Interviewer: How does an antibody grip a surface where acidic side chains crowd beside exposed aromatic rings and arginines? That is the problem at this site on a response regulatory domain-containing protein from Bacteroidota.

The target sequence is: MLSPLRILVAEDEDTNYLYLSALLTRFNHSVFRAVNGKEAVDFIRETDDVDLVLMDIKMPVLNGYDALKLIKKLKPYLPVVAQTAYALSDDEQNIRAAGFDGYIAKPIMKNQLVNIIDSIHKH

The starting antibody Fv is: VH: QVQLKESGPGLVAPSQSLSITCTVSGFSLTDYLVHWVRQPPGKGLEWLGVIFGSGMKYYNSALMSRLSINRDNSKSQVFLKLNSLQTDDTAIYYCARSEEKKRRYFDYWGQGTLVTVSA VL: DIQMTQSPASLSASVGETVTITCRASENVRDSVAWYQHKQGKSPQLLVYNADNLAEGVPSRFSGSGSGTQFSLKINSLQPEDFGSYYCQHYFSQTLTFGGGTKLEIK

Predicted complex (target, then binder):
């Protein structure tokens, strides 16, 4: 069992958030929520108590790509993992080019979530 | 110079609501969080809650049904409201700022304001 | 909420003695623990953050240790100004919790 993390989940849909929160909390991770990219950026500006961001790419107000740029300016070493509707090759290229530290395709499965978190924080 | 100052009613009757204002200076509420903490007479410190710039609020779970925290960045003020007061809500109420790196431990505190809940 | 169980609740000691105060977290909080001194009539003051880092201006006779669920504050060679109350606090989860406090009194 790896050390528990403080994770910001940027997700505008309540059902998706509740599912992710339940999975993360099962492993003793502490979960915070942002409902759009602007809230995510504001949260990162306001506190250093975040170890990982799970960022939905498609969100209102400020999308995940734009939020990533601002977050990396504030905290260049903070891991940001993209959540995407599917793992098409175009999405993967755009995600890598944008500078996300990883991605998970929806629907997010327990094992994928554990594996990506372990991969990001074992380096 | 960083300062926080609580302003409250002093004496309030049971079943009424408590409203306290924390006025800050020397820093911006867009850059730092302000939390509420209280200490009942003869007892320890009890964290009450916080509001983030995103609008997210986190409250002490024992009090969350009665507690409301809001802020007005343009006035440099953070507000605490506690409803349905009981006599055991008597306490010194503090507002406290997160440490400079915005972690949730507190390096600057207000002087505190005593609120007594009594008939 | 994550609970912080602090012990002892009160402690009597003489100037020059060394004392240790402990906190147990109900869940793993990593190193996200702070310690405060609170003297009667004053606001709390930060002593230690991140479990073992001294806050600016805190005398080196204070030290913190621990990680996970077990934490300690040690005060070497007590001075008259060290008497008062001490609190641990975690800041790992959405909510924050203080320990119940330790009152340190002159023996």
């Amino acid at each position: 069992m790896l050390s528990p993390l403080r994770i910001l989940v940027a997700e505008d849909e309540d059902t998706n958030y509740l599912y992710l929160s339940a999975l993360l909390t099962r492993f003793n991770h502490s979960v915070f929520r942002a409902v759009n990219g602007k809230e995510a950026v504001d949260f990162i500006r306001e506190t250093d108590d975040v170890d990982l961001v799970l960022m939905d790419i498609k969100m209102p107000v400020l999308n995940g790509y734009d939020a990533l740029k601002l977050i990396k300016k504030l905290k260049p070493y903070l891991p940001v993992v993209a959540q995407t509707a599917y793992a098409l090759s175009d999405d993967e290229q755009n995600i890598r080019a944008a500078g996300f530290d990883g991605y998970i395709a929806k629907p997010i499965m327990k094992n994928q979530l554990v594996n990506i978190i372990d991969s990001i924080h074992k380096h | 110079q960083v300062q926080l100052k609580e302003s409250g009613p002093g004496l309030v009757a049971p079943s009424q609501s408590l409203s306290i204002t924390c006025t800050v200076s020397g820093f911006s509420l867009t850059d730092y969080l302000v939390h509420w903490v209280r200490q009942p007479p003869g007892k320890g410190l009890e964290w009450l809650g916080v509001i983030f710039g995103s609008g997210m609020k986190y409250y002490n779970s024992a009090l969350m049904s009665r507690l409301s925290i809001n802020r007005d960045n343009s006035k440099s003020q953070v507000f605490l409201k506690l409803n349905s007061l009981q006599t055991d809500d008597t306490a010194i109420y503090y507002c406290a700022r997160s440490e400079e790196k915005k972690r949730r431990y507190f390096d600057y505190w207000g002087q505190g304001t005593l609120v007594t809940v009594s008939a | 909420d994550i609970q912080m169980t602090q012990s002892p609740a009160s402690l009597s000691a003489s100037v020059g003695e060394t004392v240790t105060i402990t906190c147990r977290a109900s869940e793993n909080v990593r190193d996200s623990v702070a310690w405060y001194q609170h003297k009667q009539g004053k606001s709390p003051q930060l002593l230690v953050y991140n479990a073992d880092n001294l806050a600016e201006g805190v005398p080196s006779r204070f030290s913190g240790s621990g990680s996970g669920t077990q934490f300690s504050l040690k005060i070497n060679s007590l001075q008259p100004e060290d008497f008062g109350s001490y609190y641990c606090q975690h800041y790992f989860s959405q909510t924050l919790t203080f320990g119940g406090g330790t009152k340190l009194e002159i023996k």

Designer: It has to pair charges while covering the rings. Every structure and every gain, loss or tie here is computed, not measured. Numbering is sequential along each chain. Binder residues always carry VH or VL, and the rest are the target's.

Interviewer: The first candidate has K to H at VH position 101 and K to Y at 102, in CDR-H3. VH K101 grazes D48, while VH K102 lies against E46 and T47 and hydrogen-bonds to T47 and D48. Is the predicted hold any different?

Designer: Yes, it is far weaker, so the starting design stays the parent. No reliable pose emerges. Losing flexible, positive side chains beside an acidic loop may be the cost, but the two mutations can't be separated.

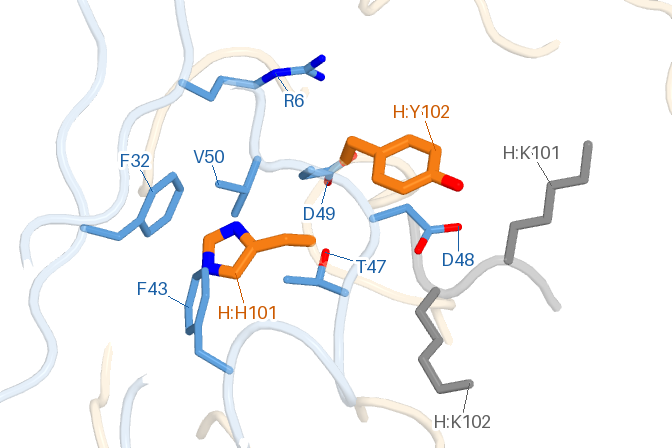
VH K101H and K102Y are laid onto the parent's pose near target T47, D48 and D49, with old side chains gray, new ones orange and target residues blue. The close-ups each come from a single predicted structure, whose polar contacts are dashed; the text follows the consensus of the predictions, so the two can differ.

Interviewer: Take T to S at VH position 30 and G to Y at 53. VH T30 brushes R45 and E46, and the VH G53 backbone hydrogen-bonds to E46. Is predicted binding lower or higher?

Designer: Much lower, and the parent stays. This pose is also too uncertain to read. A tyrosine may not fit where glycine brings the backbone close to E46, though the serine could contribute.

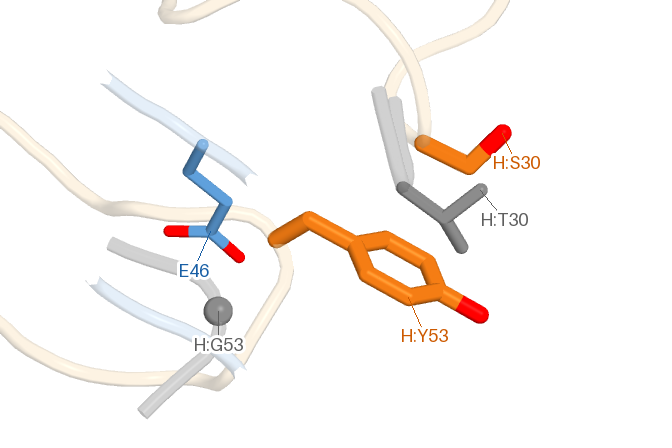
VH G53Y and T30S are shown with target E46.

Interviewer: What happens to predicted affinity with M to L at VH position 56 and D to N at VL position 31? VH M56 rests on R33 and F43, and VL D31 has no lasting contact.

Designer: It rises, and this becomes the parent. VH L56 keeps F43 and leaves R33, while VL N31 still makes no stable contact. Leucine may suit the ring, or removing a negative charge may help against an acidic site.

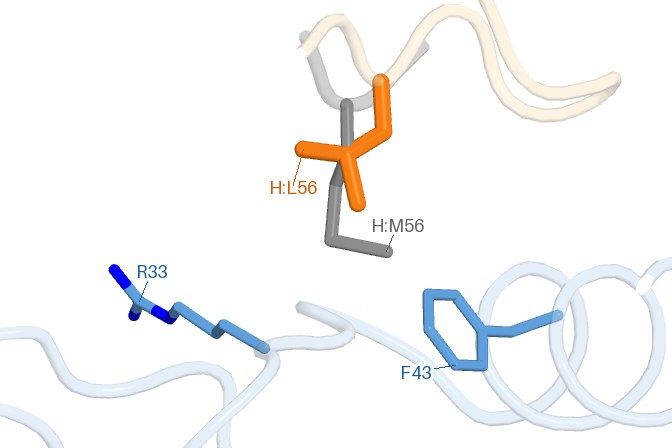
VH M56L is shown with target R33 and F43.

Interviewer: Suppose we swap L to Q at VH position 33, which leans on E46, and E to K at VL position 27, which has no regular contact. Does the modelled grip change?

Designer: Yes, it improves, and both mutations carry forward. VH Q33 only skims E46 and T47, and VL K27 skims T25 and N28. VH S54 shifts from E39 to D42 and gains hydrogen bonds to E46, while VH R71 loses its salt bridge to E46. A polar neighbor may suit that glutamate better than leucine, but the charge reversal could also matter.

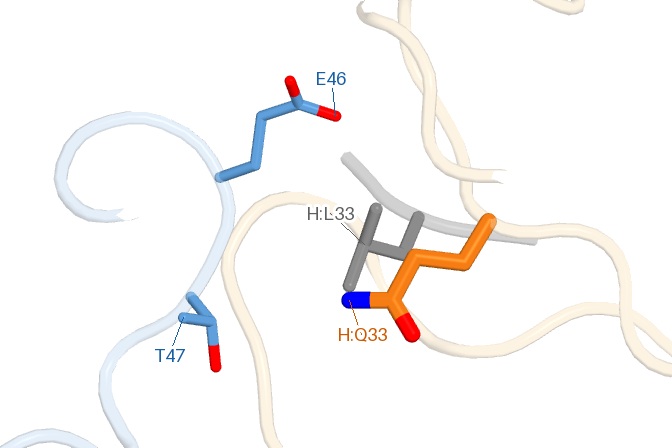
VH L33Q is shown with target E46 and T47.

Interviewer: Now F to Y at VH position 52 and S to L at VL position 93. VH F52 packs against F43 and E46, and VL S93 lightly meets S30 and F32. Is computed binding lower or higher?

Designer: Far lower, so neither is kept. VH Y52 retains its neighbors and adds T47, and VL L93 rests on S30, but VH Y58 loses its hydrogen bond to the R33 backbone. The added hydroxyl may suit this spot poorly, though the contacts don't explain so large a drop.

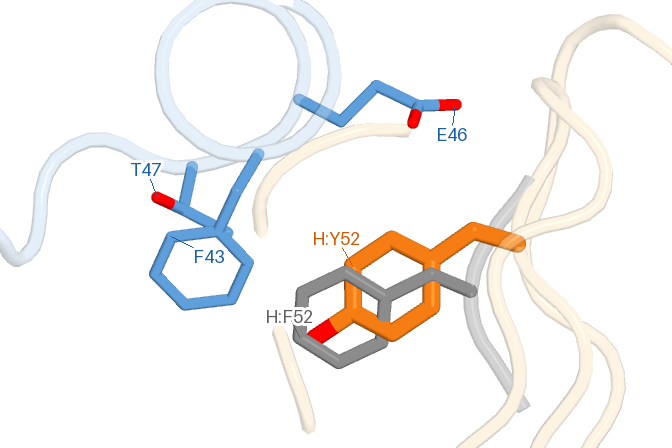
VH F52Y is shown with target F43, E46 and T47.

Interviewer: Consider S to G at VH position 54 and F to H at VL position 92. VH S54 touches D42 and hydrogen-bonds to E46. VL F92 covers P4, R6 and S30, with a backbone hydrogen bond to S30. What happens to expected affinity?

Designer: It falls sharply, and the parent stands. VH G54 makes backbone hydrogen bonds to K38 and E46 but has no hydroxyl to offer, and VL H92 covers only R6. Either the lost side-chain bond or the shrunken packing could be responsible.

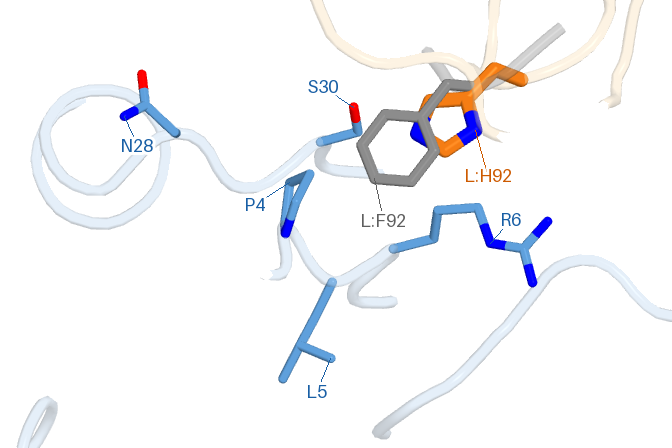
VL F92H is shown with target P4, L5, R6, N28 and S30.

Interviewer: What about K to L at VH position 101 and N to L at VL position 28? In this parent VH K101 lies along R45 and E46, and VL N28 sits on P4. Does the binder hold differently in the prediction?

Designer: Yes, it loses hold, so both are dropped. VL L28 still sits on P4, but VH L101 merely grazes D48, and VH R103 comes off D49. As with histidine at VH 101, losing the lysine's charge is a plausible cause, though neither replacement appears alone.

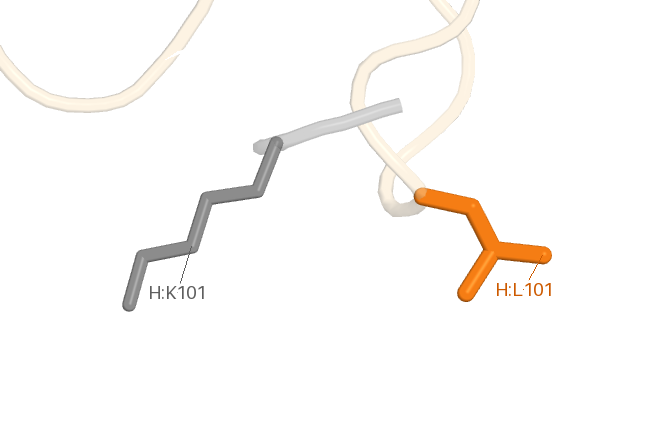
VH K101L is shown with the old binder laid onto the new pose and no target residue close enough to draw.

Interviewer: Is predicted binding lower or higher after L to P at VL position 96, a CDR-L3 residue with no persistent target contact?

Designer: Higher, making this the parent. The proline doesn't settle against the target either. However, VH K102 gains contact with E46 and a hydrogen bond to the R45 backbone, and VH R103 packs against D48, while VH K101 leaves E46. Proline restricts the backbone, so it may help indirectly by shaping the neighboring loops.

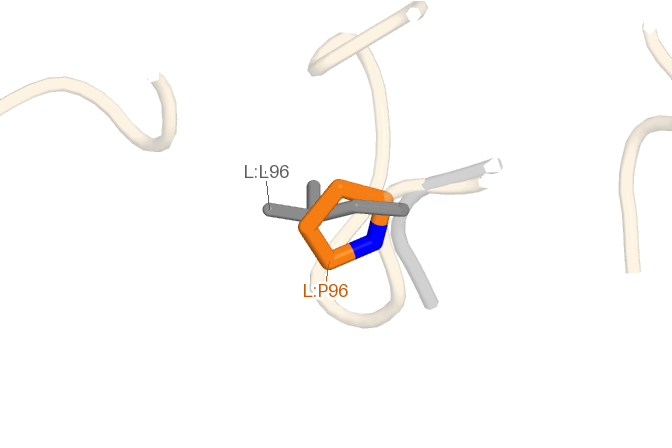
VL L96P is shown with no target residue close enough to draw.

Interviewer: What does Y to D at VL position 91 do to modelled affinity? The tyrosine just reaches D49.

Designer: Affinity falls, and the tyrosine stays. VL D91 only brushes R6. VH R103 loses its packing and salt bridge with D48, and VH K102 loses its bond to R45. The ring may support CDR-H3, or a new acid may disturb that basic loop.

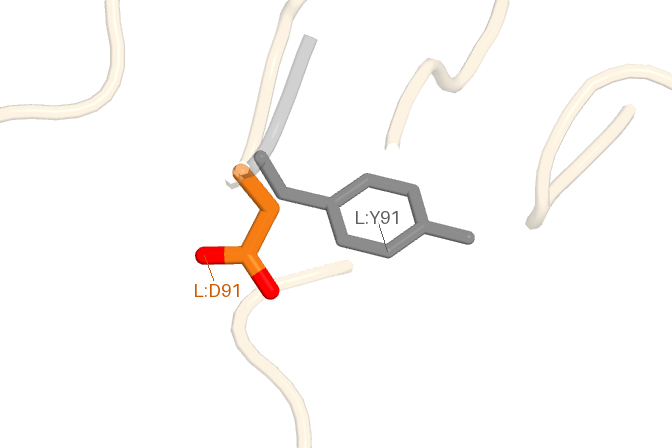
VL Y91D is shown with no target residue close enough to draw.

Interviewer: Take N to Q at VL position 28 and F to T at 92. VL N28 touches P4, and VL F92 spans P4, L5, R6 and S30. Is the expected hold any different?

Designer: Yes, much weaker, so we keep the parent. There is no trustworthy pose. Threonine, like histidine, may lack the nonpolar surface this patch needs, but both come with a second mutation.

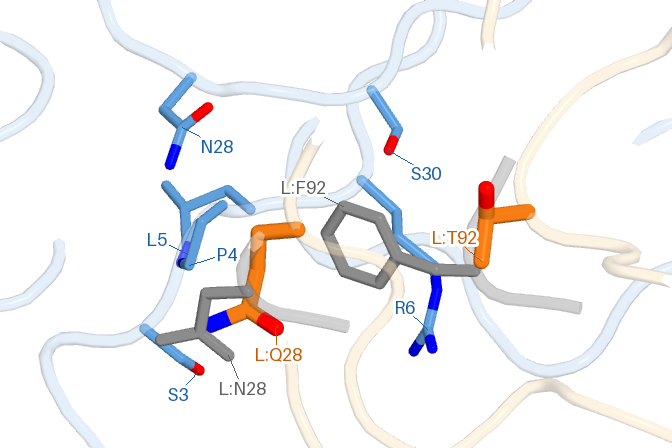
VL F92T and N28Q are shown with target P4, L5, R6 and S30.

Interviewer: Now R to W at VH position 104, together with Y to D at VL position 91. VH R104 packs against F32 and forms a salt bridge with D49, but sits near the like-charged R6. VL Y91 grazes D49. Is computed binding lower or higher?

Designer: Neither; it is essentially the same, and the parent remains. VH W104 has no stable contact, and VL D91 makes a backbone hydrogen bond to R6. VH R103 switches its salt bridge from D48 to D49. Since the aspartate alone is unfavorable, the tryptophan seems to offset it, perhaps by letting the neighboring arginine take over D49.

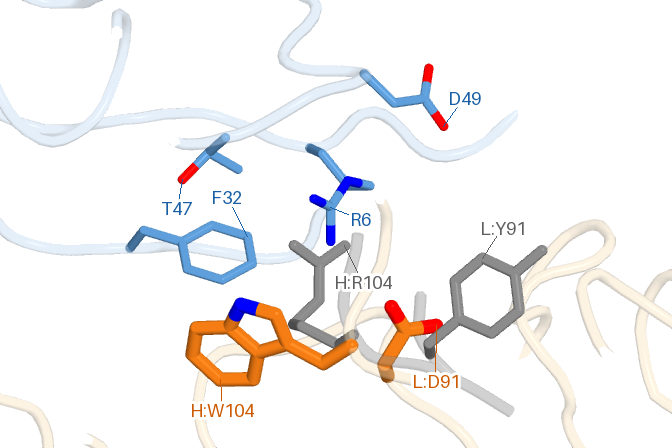
VH R104W and VL Y91D are shown with target R6, F32, T47 and D49.

Interviewer: What happens to predicted affinity with R to H at VH position 103 and Y to F at VL position 91? VH R103 lies against D48 and D49, with a salt bridge to D48, and VL Y91 is at the edge of D49.

Designer: It holds steady, so the parent is unchanged. VH H103 keeps the packing and hydrogen-bonds to D48, while VL F91 skims R6 and D49. A hydrogen bond can apparently stand in for the salt bridge, and the tyrosine hydroxyl seems dispensable in this pairing.

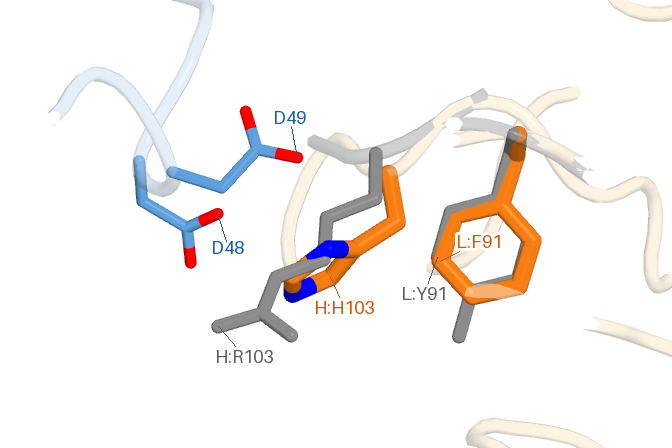
VH R103H and VL Y91F are shown with target D48 and D49.

Interviewer: If we introduce F to R at VH position 52, replacing the ring against F43 and E46, does the modelled grip change?

Designer: Yes, it weakens greatly, and the phenylalanine stays. VH R52 hydrogen-bonds to T47 but gives up the packing. VH Q33 and VH G53 lose their bonds to E46, and VH K102 loses its bond to R45. Together with the tyrosine candidate, this suggests the spot prefers a plain nonpolar ring, despite the nearby acids.

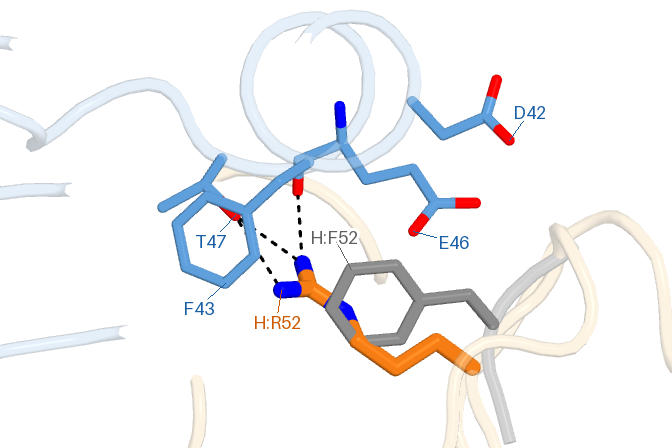
VH F52R is shown with target D42, F43, E46 and T47.

Interviewer: Consider Y to D at VH position 58 and Q to P at VL position 94. VH Y58 packs against F43 and hydrogen-bonds to the R33 backbone, and VL Q94 rests on F32. Is expected binding lower or higher?

Designer: Far lower, and neither is retained. VL P94 still rests on F32, but VH D58 loses steady contact, and the CDR-H3 contacts rearrange. A short acid probably can't replace the tyrosine's ring and reach, though the proline may share the blame.

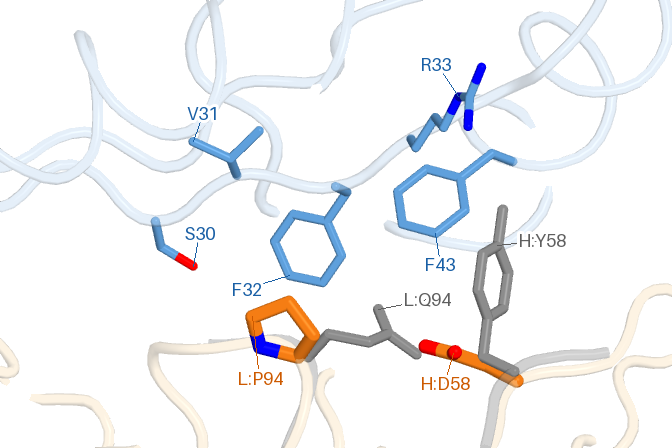
VH Y58D and VL Q94P are shown with target S30, F32, R33 and F43.

Interviewer: Which design is best overall?

Designer: The parent that gains the VL 96 proline, with a confidently modelled interface and far better predicted binding than the start. It carries L to Q at VH 33, M to L at VH 56, E to K at VL 27, D to N at VL 31 and L to P at VL 96.

Its sequence is: VH: QVQLKESGPGLVAPSQSLSITCTVSGFSLTDYQVHWVRQPPGKGLEWLGVIFGSGLKYYNSALMSRLSINRDNSKSQVFLKLNSLQTDDTAIYYCARSEEKKRRYFDYWGQGTLVTVSA VL: DIQMTQSPASLSASVGETVTITCRASKNVRNSVAWYQHKQGKSPQLLVYNADNLAEGVPSRFSGSGSGTQFSLKINSLQPEDFGSYYCQHYFSQTPTFGGGTKLEIK

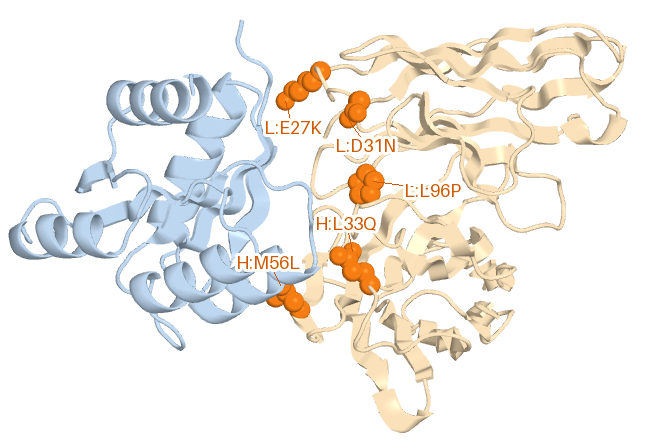
The final complex is shown with the target pale blue, the binder pale orange and side chains that differ from the start as orange spheres.

Interviewer: So what does this target want from a binder?

Designer: The predictions favor nonpolar cover for F43, from phenylalanine at VH 52, leucine at VH 56 and tyrosine at VH 58, and a phenylalanine at VL 92 across P4, L5, R6 and S30. Around E46 they favor hydrogen bonds, from glutamine at VH 33, the glycine backbone at VH 53 and serine at VH 54.

The acidic loop suits a basic CDR-H3, with lysines at VH 101 and 102 and an arginine reaching D49, though VH 103 and 104 allow some substitution. VL R30 pairs with D51, and proline at VL 96 helps without steady contact.

They disfavor arginine at VH 52 and a lone aspartate at VL 91. On the weaker evidence of paired mutations, they also argue against bulk at VH 53, a hydroxyl at VH 52, and trading the rings at VH 58 or VL 92 for smaller polar side chains.